Engineering an antibody Fv against a Rhizobium DprA winged helix protein

The target is a DprA winged helix domain-containing protein from Rhizobium.

Target sequence, whose residues are named without a prefix: MNRYDQTKVALLKLLPEPEGTLDLYAIGEPLVAQGFSQDEITNVLLSLEAQKVIELLPGNCLRVTKRLPEG

Starting Fv, numbered sequentially along its heavy (H:) and light (L:) chains: VH: EVQLVESGGGLVQPGGSLRLSCAASGFTADVIVSHWVRQAPGKGLEWVASILLSSGSASYADSVKGRFTISADTSKNTAYLQMNSLRAEDTAVYYCARIVWDYSSGNVNLAMDYWGQGTLVTVSS VL: DIQMTQSPSSLSASVGDRVTITCRASQSGIFGYLAWYQQKPGKAPKLLIYSASNLQSGVPSRFSGSRSGTDFTLTISSLQPEDFATYYCQQINGVFDATFGQGTKVELK

The predicted pose of the binder on its target:
Amino acid sequence: MNRYDQTKVALLKLLPEPEGTLDLYAIGEPLVAQGFSQDEITNVLLSLEAQKVIELLPGNCLRVTKRLPEG
Amino acid sequence: EVQLVESGGGLVQPGGSLRLSCAASGFTADVIVSHWVRQAPGKGLEWVASILLSSGSASYADSVKGRFTISADTSKNTAYLQMNSLRAEDTAVYYCARIVWDYSSGNVNLAMDYWGQGTLVTVSS
Amino acid sequence: DIQMTQSPSSLSASVGDRVTITCRASQSGIFGYLAWYQQKPGKAPKLLIYSASNLQSGVPSRFSGSRSGTDFTLTISSLQPEDFATYYCQQINGVFDATFGQGTKVELK
């Protein structure tokens, strides 16, 4: 797995069920502790937002809008 | 070439309204956030408002909440700032700035790397 | 609500001097990005440093940025005549909320 995919796998494990919200510190702290950089985490967050998996909200939060398709 | 062009500034009386526009052209990567930043004469930069273009979610500085509304028309690559109930302290040069993301590179720069040249708003009786 | 405190508000320096400008955030933001901007009179700001320490393309290598906790530093290793300007730090809280420091004017002594 490339670095992007490693970051994405780790990040998705932290997301709540659809319609749940999460403070981005709750993603950032554990992923930084696992050795992921802020740039790596942010790139995944922006990609997920573009795919409509999450909605980024004011106040350093997100809401989960759907699960990724299985295929 | 990349350009951001602000328009809509001018002289207005206190209590009046203005609508600023920020037209973007020449971007090869996706614009993800548009900002409005203002600078009063002889003063520092003050962030005013931001909009996330994918969702339309907006955020505002406390000094403008309830009076200003940011919006975007992605089909025209244009962001807007509707300013109502204007006050003398809103007098400033208003800059539009953008954050661009290139998904294919995997790198993200969340700083305001593209700025317009500004449009002057003067609120005076 | 991240407050940015920038110091000094102004400084006088000579060509060739090492210049250091400090910006302190009121809290540690793991997803807050810190950028440094240069602004000359009558011009829009120009991005110098993003993500605290990354040099923007086209910016001379005499500019550098660093972080220690909530303290962020912009350093100009050897000041050049074109570096007399006002410098701002800026932090994005989350993805699109932003706060600027008050600015530091760098003047020729």

All structures here are models, and the changes in binding are computed estimates that no experiment has tested.

Round 1. The swap H:Y103P in CDR-H3 gives much higher predicted affinity than the starting design. The tyrosine rests against S47 on a target helix, whereas the proline has no lasting contact with the target. Nearby, the backbone of H:V108 gains a hydrogen bond to D39, and in the light chain L:I30 reaches V32, although H:V108 leaves N43 and H:S57 loses its bond to E55. Proline restricts the backbone, so it may help by shaping the loop. The swap is carried forward.

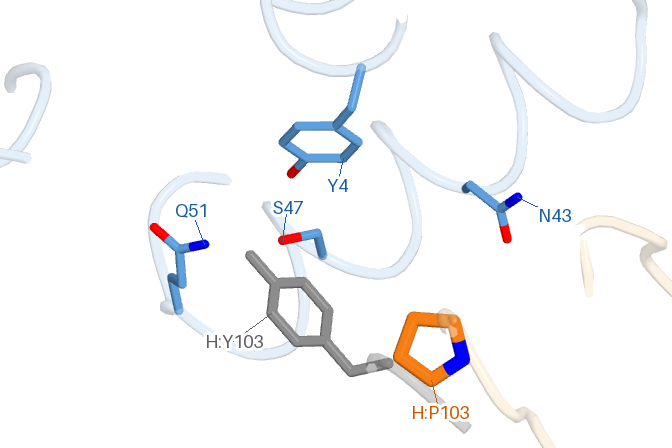
H:Y103P near target Y4, N43, S47 and Q51, with the old side chain in gray, the new one in orange and target residues in blue. In every panel, a dashed line is a polar contact in that particular model; a bond that most other predictions lack is treated as absent in the text.

Round 2. With L:F96S in CDR-L3, predicted affinity is much lower than for the best design so far. The phenylalanine covers target L56, L57 and P58, where a strand runs into a loop, and serine keeps none of these contacts. The hydrogen bond from H:V108 to D39 also disappears. A small polar side chain probably cannot replace a ring on this nonpolar patch, and L:F96 stays.

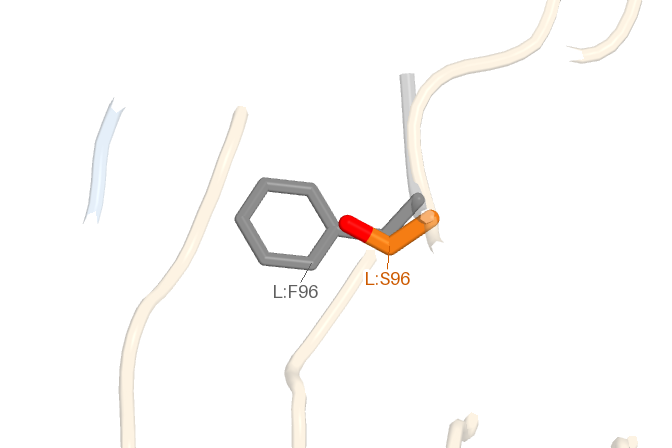
L:F96S, with the earlier binder superimposed on the new pose.

Round 3. Predicted affinity is lower after H:V108T in CDR-H3. Valine lies against target D39 and T42 and bonds to D39 through its backbone, while threonine retains only T42. Target D39 also trades its hydrogen bond with L:Y33 for one with L:S51. Threonine has nearly the shape of valine, which suggests that a hydroxyl suits this spot on the helix less well than a methyl group. The valine is kept.

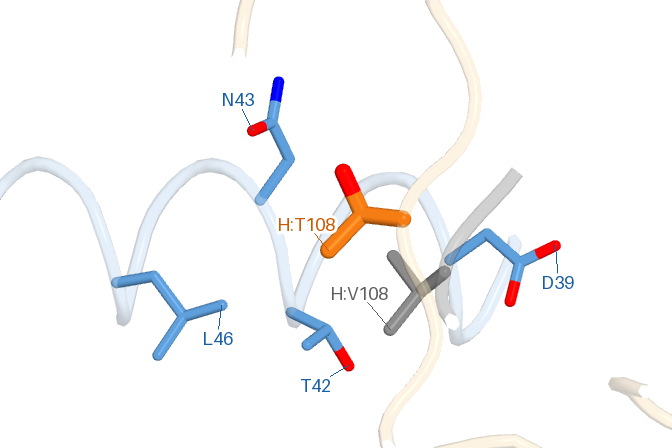
H:V108T beside target D39, T42, N43 and L46.

Round 4. L:F31E, in CDR-L1, leads to much lower predicted affinity. The phenylalanine sits against L24 and Y25 on a target helix. The glutamate variant cannot be placed reliably on the target, so its contacts are unknown. A plausible inference is that the swap removes hydrophobic packing and introduces a charge that is costly to bury. It is discarded.

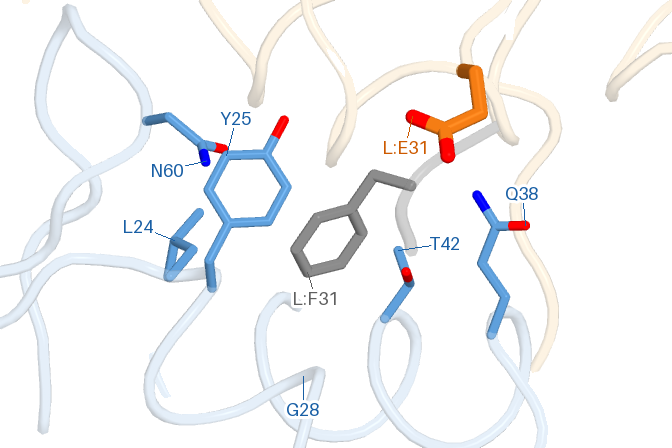
L:F31E overlaid on the earlier design's pose, with target L24, Y25, G28, Q38, T42 and N60.

Round 5. At the next position in CDR-L1, L:G32S yields higher predicted affinity. Glycine and serine both only graze target Q38, but the neighboring L:Y33 gains a hydrogen bond to the Q38 backbone. Serine is less flexible than glycine and may steady the loop against the helix. The best design so far now carries H:Y103P/L:G32S.

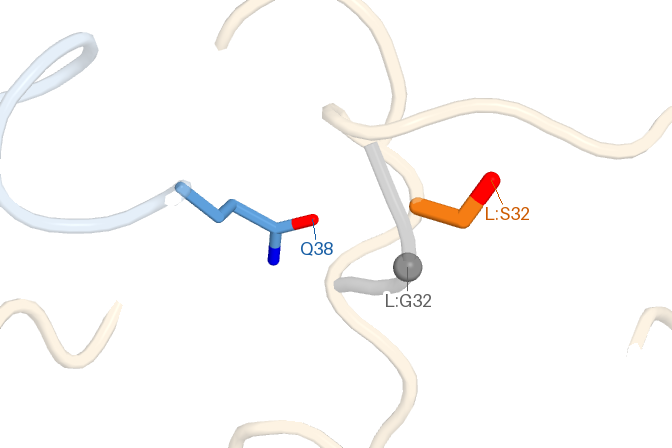
L:G32S next to target Q38.

Round 6. The CDR-H3 swap H:G106P leaves predicted affinity essentially unchanged. Either residue makes only glancing contact with target D39 and N43. Elsewhere, H:S57 shifts its hydrogen bond from the L56 backbone to E55, H:L52 moves off L56, and L:Y33 loses its bond to the Q38 backbone. The loop seems to tolerate proline here without profiting from it, and the swap is not adopted.

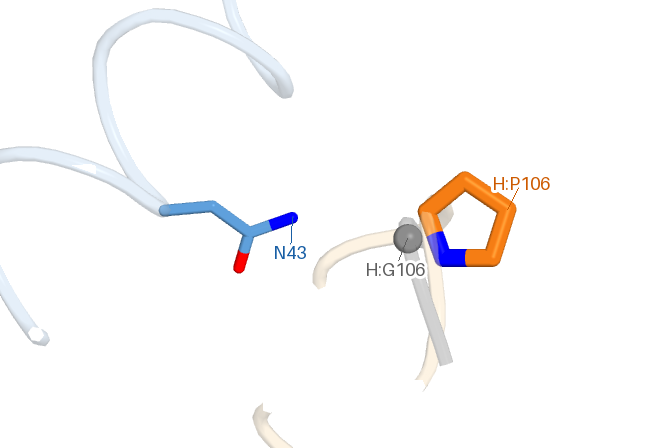
H:G106P near target N43.

Round 7. Predicted affinity is much lower with L:F31T in CDR-L1. In the best design so far, the ring nestles among L24, G28, I41 and L45, a hydrophobic surface formed by the target's helices. Threonine merely brushes Q38 and N60, and the bond from H:V108 to D39 is lost. Since a neutral replacement is costly too, the charge in round 4 is unlikely to be the whole explanation. The site appears to need a large nonpolar side chain, and L:F31 remains.

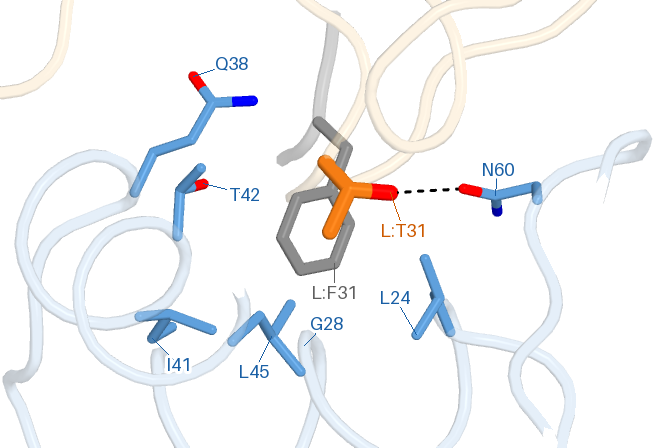
L:F31T among target L24, G28, Q38, I41, T42, L45 and N60.

Round 8. L:N93G in CDR-L3 results in lower predicted affinity. Asparagine lies just within reach of target Y25 and N60, and glycine keeps only a marginal contact with N60. So small a change does not explain the outcome, though glycine may loosen the loop. The swap is dropped.

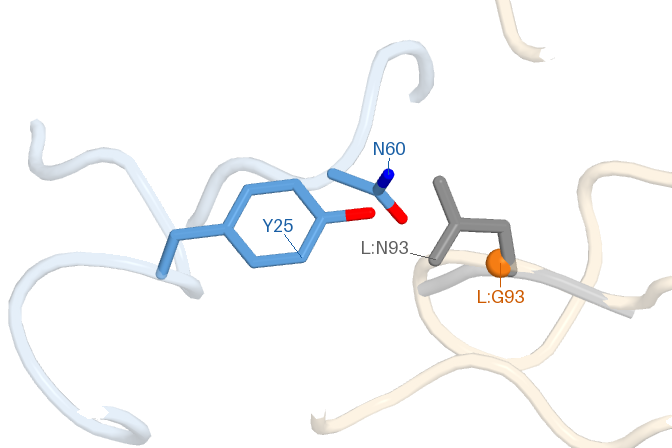
L:N93G with target Y25 and N60.

Round 9. For H:V108I in CDR-H3, predicted affinity comes out lower. Isoleucine still meets target D39, but it contacts N43 in place of T42 and lacks the backbone hydrogen bond to D39. L:F96 also slips off L56. Threonine and isoleucine both forfeit the same bond, which suggests that valine has the size and nonpolar character to seat this stretch of backbone. Valine is retained.

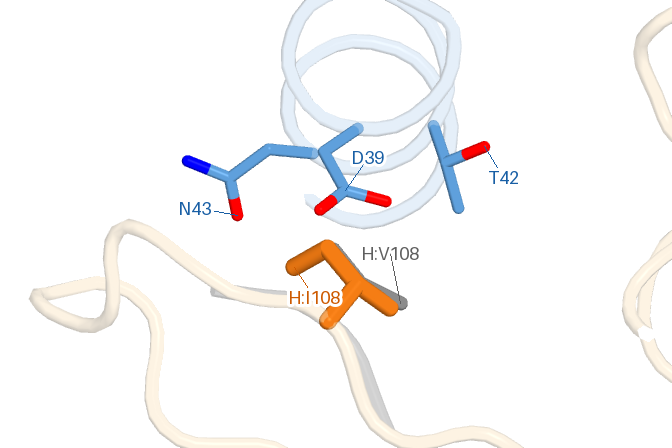
H:V108I beside target D39, T42 and N43.

Round 10. In CDR-H2, H:S59V gives lower predicted affinity. Serine and valine both lie against P58 in a target loop, while H:S57 switches its hydrogen bond from the L56 backbone to E55. That switch also occurs in round 6 with no net penalty, so the contacts offer no clear cause. H:S59 stays.

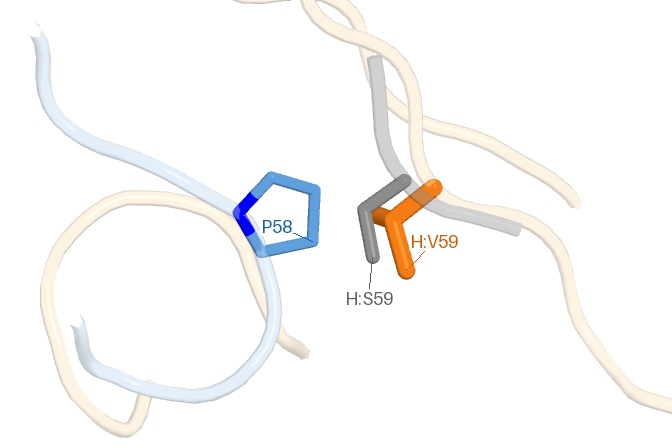
H:S59V next to target P58.

Round 11. The CDR-L1 swap L:Y33T makes predicted affinity lower. Tyrosine presses against target Q38 and T42 and forms hydrogen bonds with D39, T42 and the Q38 backbone. Threonine holds no persistent contact, and the backbone bonds from H:V108 to D39 and from L:G94 to N60 vanish as well. Although threonine also has a hydroxyl, it is probably too short to bring that group to the helix. The tyrosine is kept.

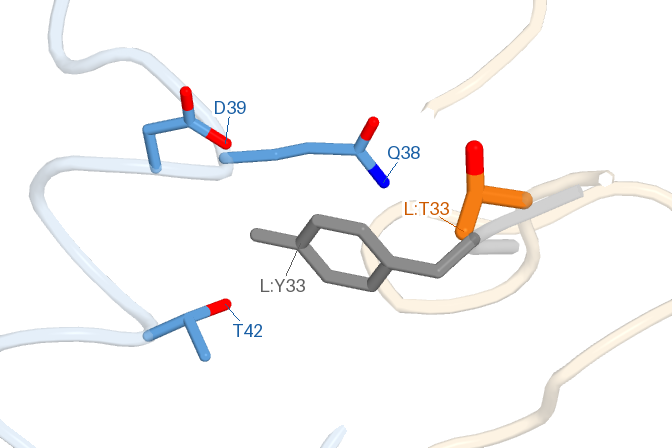
L:Y33T with target Q38, D39 and T42.

Round 12. With H:G106Y in CDR-H3, predicted affinity is lower. Despite its size, tyrosine only skims target D39 and N43, as glycine does, and H:S57 loses its bond to the L56 backbone. These contacts say little about the cause. Proline is tolerated here, so bulk is a likelier problem than the loss of glycine's flexibility. The swap is set aside.

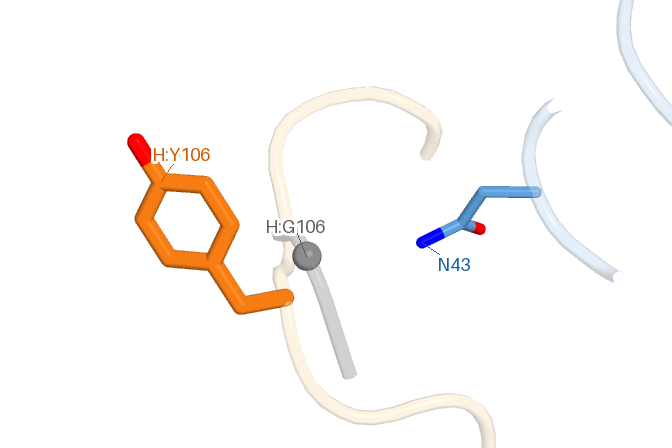
H:G106Y near target N43.

Round 13. Predicted affinity is higher with L:N93D in CDR-L3. Where asparagine has only faint contact with target Y25 and N60, aspartate forms a hydrogen bond to N60. In CDR-L1, L:I30 gains a backbone bond to Y25, and L:F31 settles against the same residue. H:S57 moves its bond from L56 to E55, while H:I32 leaves L46 and L:Y33 loses its bond to the Q38 backbone. A carboxylate is a good acceptor for an amide such as that of N60, which may explain its advantage over both asparagine and glycine. The swap joins the best design so far.

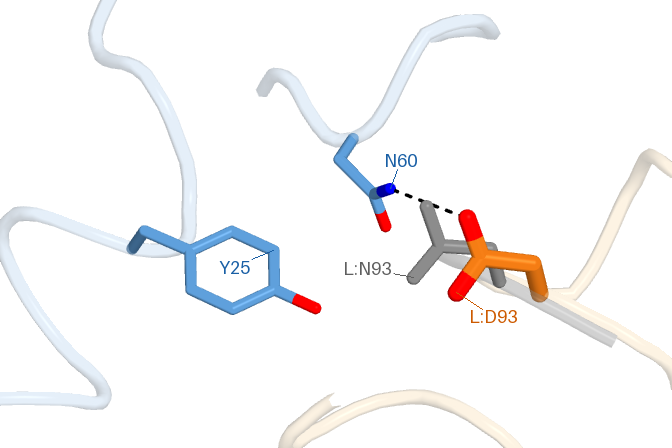
L:N93D with target Y25 and N60.

Round 14. H:W101H in CDR-H3 brings lower predicted affinity. Histidine preserves the tryptophan's hydrogen bond to target N43 and its contact with L46, but no longer reaches S47. L:I30 also loses its bond to Y25 and its contact with E29. Because the bond to N43 survives, the broad surface of the indole ring probably matters in its own right. H:W101 remains.

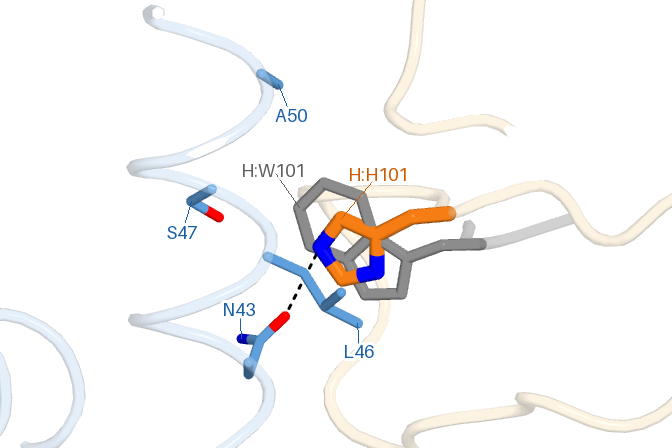
H:W101H alongside target N43, L46, S47 and A50.

Round 15. After H:N109K in CDR-H3, predicted affinity is about the same. Neither asparagine nor lysine engages the target consistently, and the only new contact is between H:V108 and N43. The added charge seems to matter little at this position. The swap is not carried forward.

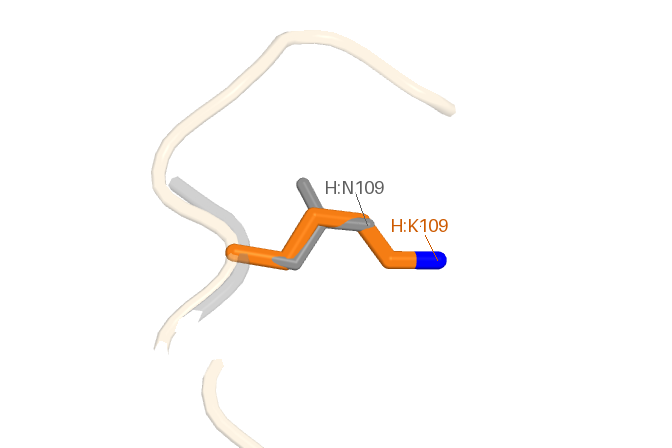
Close-up of the H:N109K swap.

The best design overall carries H:Y103P/L:G32S/L:N93D. Its predicted affinity is much higher than that of the starting design, and its interface is modeled with confidence.

Final sequence: VH: EVQLVESGGGLVQPGGSLRLSCAASGFTADVIVSHWVRQAPGKGLEWVASILLSSGSASYADSVKGRFTISADTSKNTAYLQMNSLRAEDTAVYYCARIVWDPSSGNVNLAMDYWGQGTLVTVSS VL: DIQMTQSPSSLSASVGDRVTITCRASQSGIFSYLAWYQQKPGKAPKLLIYSASNLQSGVPSRFSGSRSGTDFTLTISSLQPEDFATYYCQQIDGVFDATFGQGTKVELK

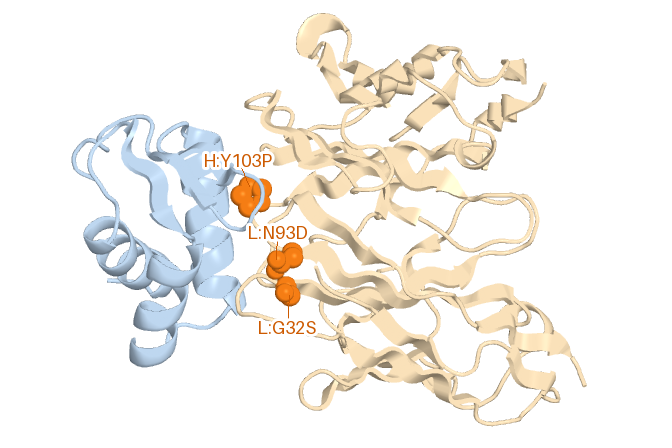
The whole final complex, with the target in pale blue, the binder in pale orange and the side chains that differ from the start as orange spheres.

For this target, the predictions favor an interface carried by large aromatic side chains. L:F31 covers the hydrophobic surface around target L24, G28, I41 and L45, and L:F96 covers L56, L57 and P58. Along the target helix that bears Q38 through S47, the favored residues combine packing with hydrogen bonds: tyrosine at L:33 for D39 and T42, tryptophan at H:101 for N43, L46 and S47, and valine at H:108 with its backbone bonded to D39.

Around these anchors, the models prefer an aspartate at L:93 to bond with target N60. They also prefer proline at H:103 and serine at L:32, which probably act through loop shape. They disfavor smaller or more polar replacements for the aromatic anchors, threonine or isoleucine at H:108, glycine at L:93, valine at H:59 and a bulky aromatic ring at H:106.